Student: The target is a thioesterase from Novosphingobium.

Target sequence: MTSPPPLTSLAPVNGTIVPSGNEDASGSHHYPLRVYYDDTDAGGVVYHANYVAWFERARSDLLEVLGIDQSAALEDGSGLYTVAEVHVRYLAPARLGDTVIIVTTAQQVGKVRCTLHQTAWRGETKLAEGVVKVGFIGRDGRPRRQPEAGNRPSPLSHPYTPLRPHPLRKDTNDPRPARPHA

Starting minibinder: PPPRRATLSVPRGLSDPARRAELKRELRALLPGASDAVLDRILSRLSAPGDPRAPDEALEMIARYGPHGYPHFSLRSEDGHTVVTYAASEEDAQ

Predicted structure:
């Protein structure tokens, strides 16, 4: 018998697209995480270097929420999204046990590149802020147009994309991110 | 006292051993907690022209081992180089 251990059927722990409460504003992607020991230095403080990694995890989660399978795109040679440029400003430390919400919005979406704004929050406290330019890169490392996806805009420009049912996401767990700011 | 700005510019496709050794010394000064093996891997990723995952992998390692005390960090591609900057202010980061 080679079956894995029995597991409770759980939804993946993904961020969510949070629509704007204002008709003329874009929504945002909210990605929650908890600070654990391996995220901290000897004093229990998350230093600014971890925000870069947390921003990357949030961007990866956003692509999954939008239905983009980066592993499949890499394997079939169509390409992948990668960082062309990142700028991060560190504002305040996070500490062991904090819940941190990463908020991502699209500032500019082009055919080859997108500019994202990312912030990290503990409750109403902004911990870090960054601007990230991502590009779509083929297997040869050269820029390419983002996947056609028919005639629709880049997936990074759809903050209101309805969450499609995913087999793992229809499980009984309903994670709720904290409100990112006042 | 740490300088207001610290930057490293790595050409993609780096193959000259003398230039690589020079850049490794500069990188070691920027990342004093990183082992020799880590520094070599970072340089390989910063200089890798044909691997689409290399920029993100370099970013993760540089972020993990980067110097403390700089509130601004950037990484960008410019004229065939990967440029990493730590700065005391947004103005200094440019």
């Amino acid at each position: 018998m080679t079956s894995p251990p029995p597991l409770t059927s759980l939804a993946p722990v993904n961020g969510t697209i949070v629509p704007s409460g204002n008709e003329d504003a874009s929504g945002s992607h909210h990605y929650p995480l908890r600070v654990y020991y391996d995220d901290t230095d000897a004093g229990g403080v998350v230093y600014h270097a971890n925000y870069v990694a947390w921003f990357e995890r949030a961007r990866s989660d956003l692509l999954e929420v939008l239905g983009i399978d980066q592993s499949a795109a890499l394997e079939d040679g169509s390409g992948l999204y990668t960082v062309a440029e990142v700028h991060v400003r560190y504002l305040a430390p996070a500490r062991l046990g904090d819940t941190v919400i990463i908020v991502t919005t699209a500032q500019q979406v082009g055919k080859v590149r997108c500019t994202l704004h990312q912030t990290a929050w503990r409750g109403e406290t902004k911990l870090a802020e960054g601007v990230v330019k991502v590009g779509f890169i083929g297997r040869d490392g050269r820029p390419r147009r983002q996947p056609e996806a028919g005639n629709r805009p880049s997936p990074l420009s759809h903050p209101y994309t309805p969450l499609r049912p995913h087999p793992l996401r229809k499980d009984t767990n309903d994670p709720r991110p904290a409100r990112p700011h006042a | 006292p740490p300088p207001r700005r610290a930057t490293l510019s790595v050409p993609r496709g780096l193959s000259d051993p003398a230039r690589r050794a020079e850049l490794k010394r500069e990188l070691r000064a920027l990342l004093p907690g990183a082992s020799d093996a880590v520094l070599d891997r970072i340089l390989s990723r910063l200089s890798a022209p044909g691997d689409p995952r290399a920029p993100d992998e370099a970013l993760e390692m540089i972020a993990r081992y980067g110097p403390h005390g700089y509130p601004h960090f950037s990484l960008r591609s410019e004229d065939g180089h990967t440029v990493v900057t730590y700065a005391a202010s947004e103005e200094d980061a440019q």

Tutor: All structures and binding outcomes here are computed predictions, not measurements.

Student: The first round is R53S/G69Q/S77F. Binder R53 rests on target L74, while G69 and S77 graze target H48 and A84. What happens?

Tutor: It scores far below the starting design, which stays our reference. No reliable pose emerges, so I can't single out an edit.

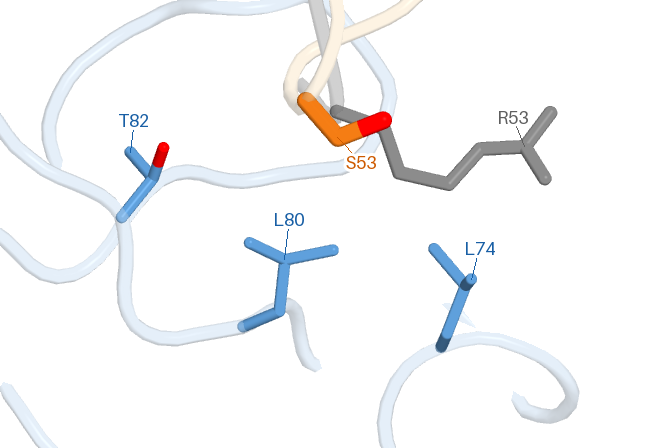
R53S is overlaid on the earlier pose near target L74, L80 and T82, with the old side chain gray, the new one orange and target residues blue. Throughout, dashed lines are the polar contacts of just the one model drawn; the discussion ignores those that don't recur across predictions.

Student: And L59E/H72Y/L75M? The binder's helical L59 sits against target V52, V83 and V86. On its strand, H72 meets target R89, and L75 pairs backbones with target V86.

Tutor: It is predicted to bind far worse, with no convincing placement. Putting a charge among three valines is a plausible cause, though L59E isn't tested alone.

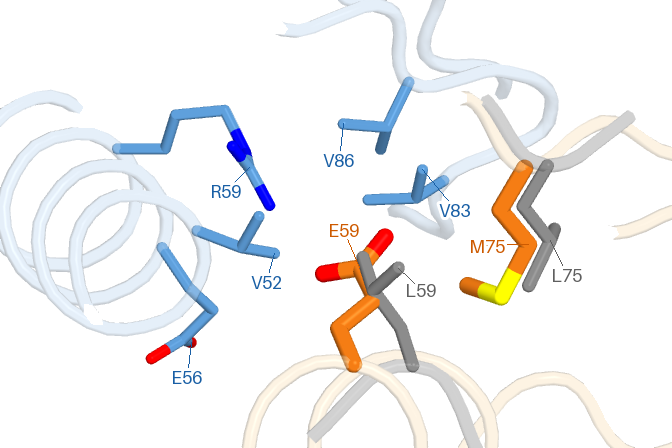
L59E and L75M are shown with target V52, V83 and V86.

Student: What about L75A alone, at that backbone pairing with target V86?

Tutor: It comes out behind in the prediction. The backbone hydrogen bond survives, but binder L59 loses target V52 while other contacts form. Leucine's bulk may help position the helix beside the strand.

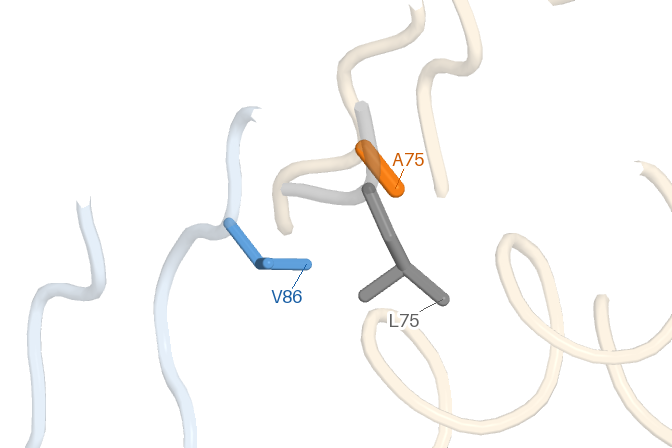
L75A appears beside target V86.

Student: Next is P49L/A63L/F73L. Binder P49 has no lasting contact, A63 touches target A49 and V52, and F73 lies against target V52 and Y90.

Tutor: This scores below the reference. The pose moves and both positions lose target V52, with binder L73 keeping only its backbone bond to target V88. Poorer hydrophobic packing may be responsible.

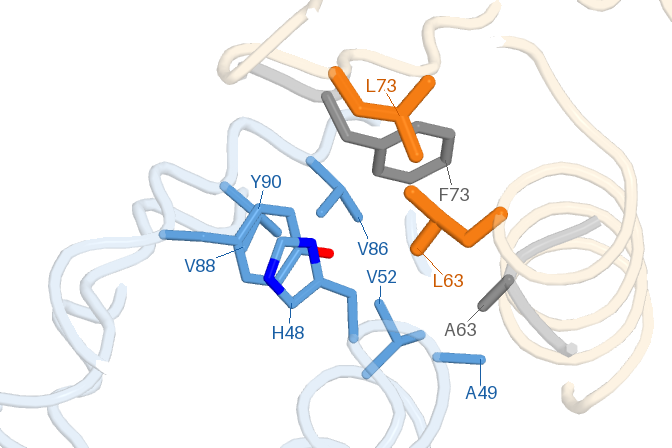
F73L and A63L are shown with target A49, V52, V88 and Y90.

Student: How does P67N fare, in a binder loop position without a stable target contact?

Tutor: It is predicted to bind worse. The asparagine reaches target Y47, but binder E60 now sits near target E56. Charge repulsion or lost proline stiffness could outweigh the new contact.

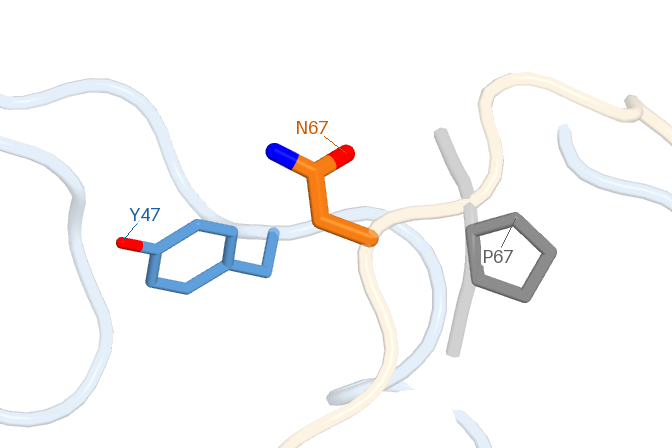
P67N appears near target Y47, with the old binder overlaid on the new pose.

Student: Then D56W/A63N/L75V? Binder D56 hydrogen-bonds to target T82 and the V83 backbone, A63 meets target A49 and V52, and L75 pairs with target V86.

Tutor: The prediction puts it far behind, without a dependable pose. Tryptophan may crowd the helix face, or asparagine may suit the nonpolar patch poorly.

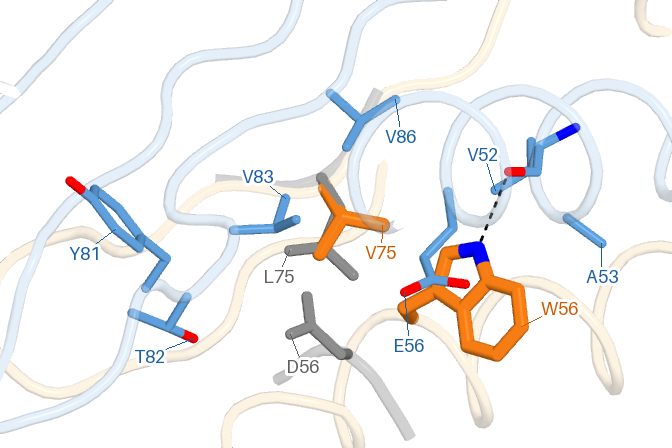
D56W and L75V are shown with target T82, V83 and V86.

Student: What does H72D do, where the histidine leans on target R89?

Tutor: It scores below the reference. Yet the aspartate forms a salt bridge with target R89 and a hydrogen bond with target H87. These contacts don't explain the drop.

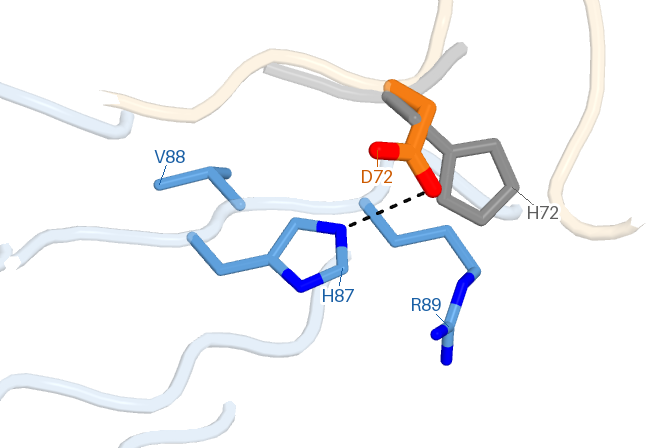
H72D appears with target H87, V88 and R89.

Student: And P71E/H72G/F73V? Binder P71 pairs backbones with target Y90, H72 touches target R89, and F73 covers target V52 and Y90.

Tutor: Predicted binding is worse. Binder E71 and G72 only brush the target, while V73 keeps target V88 and Y90 but loses V52. Flexible glycine may loosen this end of the strand.

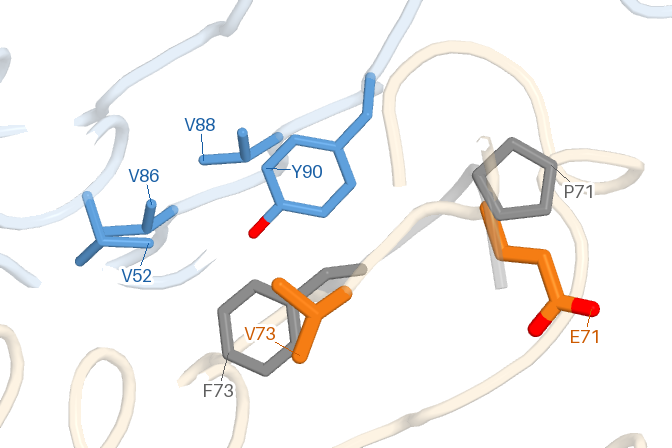
F73V and P71E are shown with target V52, V88 and Y90.

Student: What about T82R? This is the binder's own T82, on another strand, with no persistent target contact.

Tutor: It scores above the reference and is carried forward. The arginine makes no lasting contact either; the pose shifts and binder F73 loses its packing against target Y90. The contacts leave the gain unexplained.

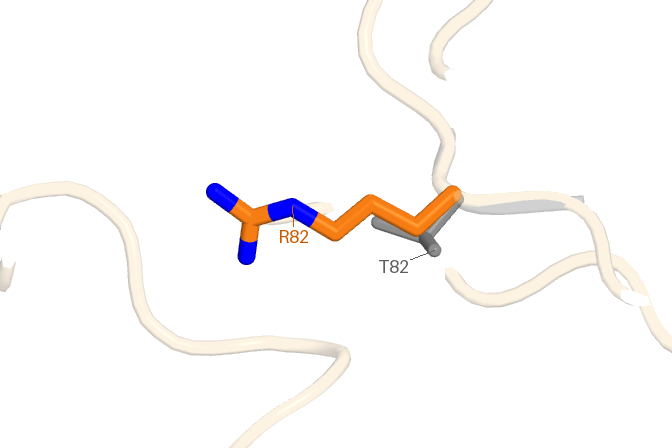
Binder T82R is shown with the old binder overlaid on the new pose.

Student: Now P55S/L59F/F73W. Binder P55 skims target T82 and V83, L59 sits among the target valines, and F73 touches target V52.

Tutor: It comes out far behind the new reference in the prediction, with no trustworthy pose. Two enlarged side chains may overfill the space around target V52.

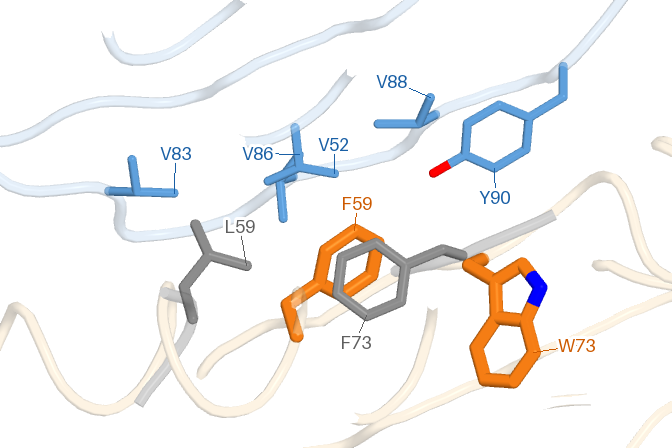
F73W and L59F appear with target V52, V83, V86 and Y90.

Student: How about P71R, at the backbone bond to target Y90?

Tutor: It is predicted to bind worse. That bond holds, but the binder shifts: P52 leaves target I137 and R139, and R53 leaves target L80. New contacts, including binder P55 against target V83, apparently don't compensate.

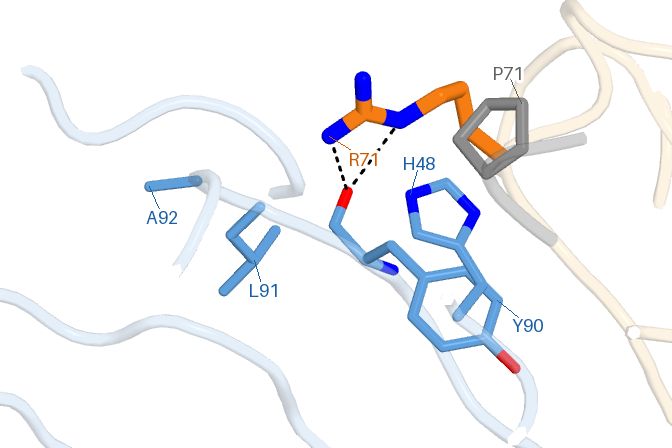
P71R is shown with target H48, Y90 and L91.

Student: And P52G/L75I/Q94E? Binder P52 bonds through its backbone to target T82 and touches target I137 and R139. Binder L75 pairs with target V86, and Q94 has no regular partner.

Tutor: That scores far below the reference. The pose moves and the glycine hardly reaches target T82, although binder I75 keeps the pairing. Losing proline's ring may slacken the loop before the helix.

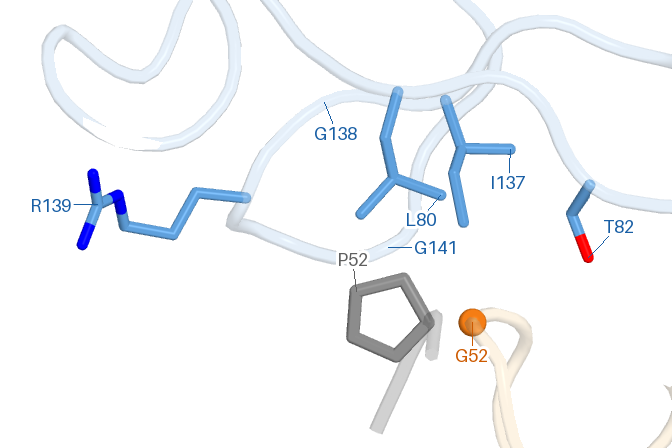
P52G appears with target T82, I137 and R139.

Student: Next comes P71R/H72Y/F73Q. The old residues meet target Y90, R89 and V52 respectively, and binder F73 also pairs with target V88.

Tutor: This is predicted to bind better and becomes the reference. Both backbone bonds persist, binder Y72 hydrogen-bonds to target H87, and Q73 to target Y90. In the shifted pose, binder D56 forms a salt bridge with target R59. Since P71R alone scores lower, the gain probably needs one or both neighbouring edits, perhaps through their hydrogen bonds.

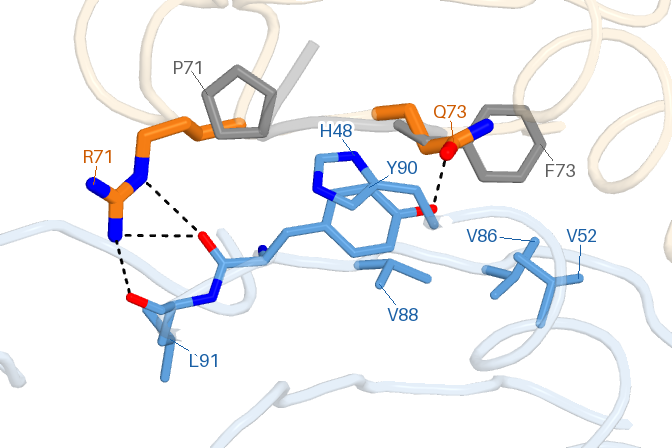
F73Q and P71R are shown with target V52, V88, Y90 and L91.

Student: What of E91D, in a binder loop without a steady partner on the target?

Tutor: It scores about level, so the reference stays. The aspartate keeps the charge and only grazes target K170, probably too little to matter.

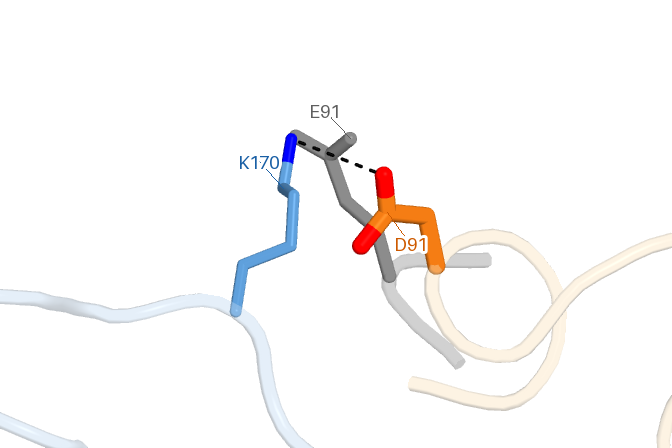
E91D appears near target K170.

Student: Then Q73F/S74W/E90I? Binder Q73 hydrogen-bonds to target Y90, S74 touches target H87, and E90 has a salt bridge with target R89.

Tutor: It falls far behind in the prediction. The tryptophan gains hydrogen bonds to target E85 and H87, but the Y90 hydrogen bond and R89 salt bridge vanish. Those losses may outweigh the added contact.

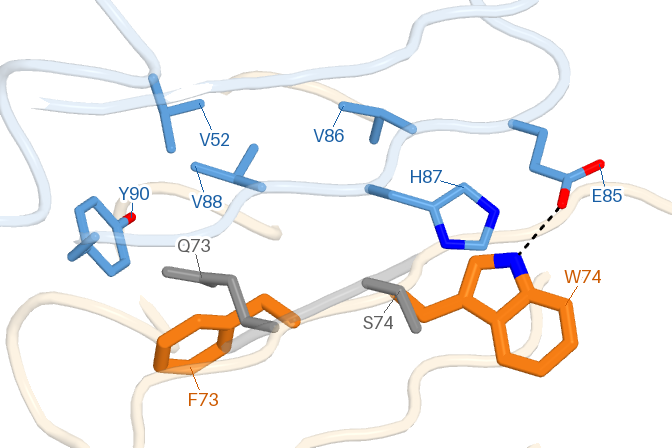
Q73F and S74W are shown with target E85, H87 and Y90.

Student: How does D56M do? The binder's aspartate lies against target E56 and pairs with the charge of target R59.

Tutor: Predicted binding is essentially unchanged, and the edit isn't kept. Methionine settles against target V83 and V86, seemingly trading a salt bridge for comparable hydrophobic packing.

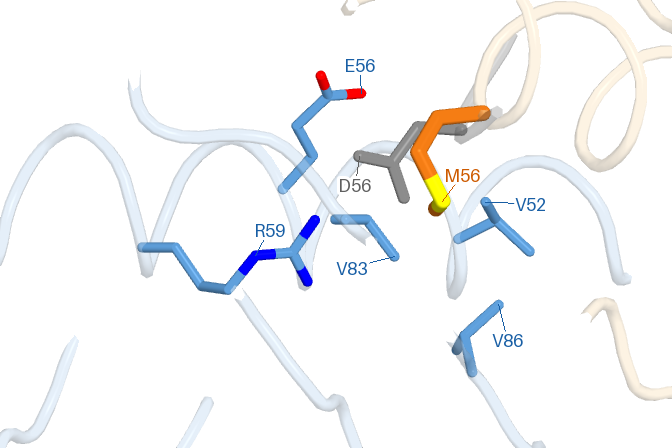
D56M appears with target E56, R59, V83 and V86.

Student: And R76I, where the strand's arginine rests against target E85?

Tutor: It scores far below the reference, and no credible pose remains. This single edit suggests that a long, positive side chain matters beside that glutamate.

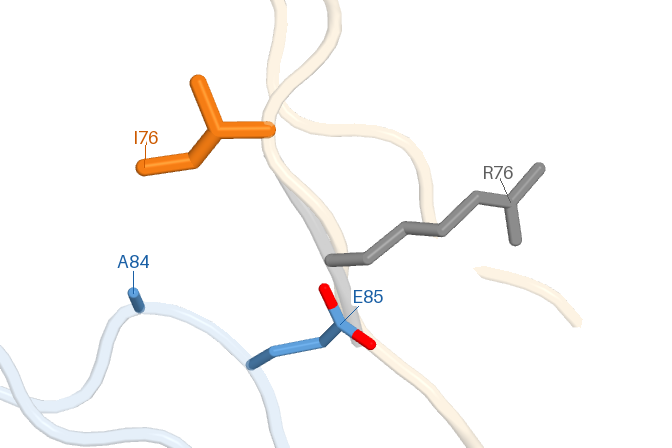
R76I is overlaid on the earlier pose near target A84 and E85.

Student: What about G66K, at a loop glycine with no consistent target contact?

Tutor: It comes out ahead in the prediction and is kept. The lysine hydrogen-bonds to target H48 and binder R64 meets target Y47, though binder Q73 loses its packing against target Y90. The extra reach probably anchors this loop.

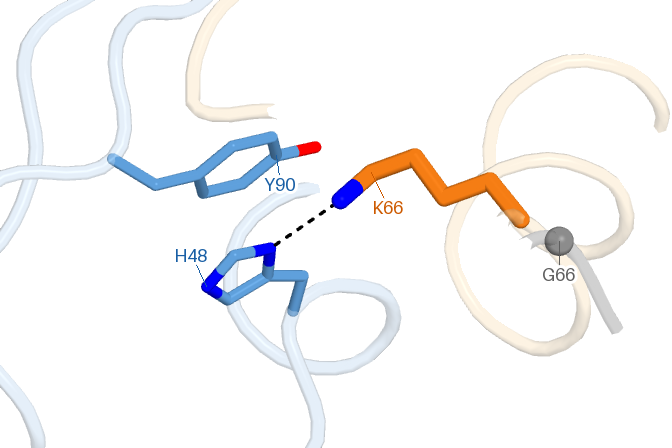
G66K is shown with target H48 and Y90.

Student: Which design is best overall?

Tutor: The one carrying G66K/P71R/H72Y/F73Q/T82R, which is predicted to bind far better than the start.

Its sequence: PPPRRATLSVPRGLSDPARRAELKRELRALLPGASDAVLDRILSRLSAPGDPRAPDEALEMIARYKPHGYRYQSLRSEDGHRVVTYAASEEDAQ

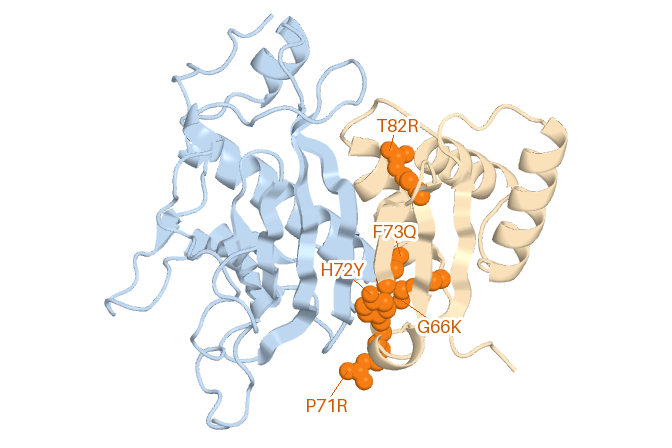
The final complex has the target pale blue, the binder pale orange and side chains that differ from the start as orange spheres.

Student: So what does this target want from a binder?

Tutor: The predictions favor a paired strand with a helix alongside. Binder positions 71, 73, 75 and 77 bond backbone to backbone with target Y90, V88, V86 and A84. On that binder strand, they favor leucine at 75, arginine at 76 beside target E85, and R71, Y72 and Q73 as a set, with polar groups reaching target H87 and Y90.

On the binder's helix, the favored design keeps leucine at 59 against the target valines and a small alanine at 63, while 56 accepts aspartate or methionine. In its loops, P52 rests on target L80 and T82, K66 reaches target H48, and E90 pairs with target R89.

The predictions disfavor trimming binder L75, or putting isoleucine at 76, aspartate at 72 or asparagine at 67. Charge or extra bulk at binder 59 and glycine at 52 also look risky, though that evidence comes only from combined edits.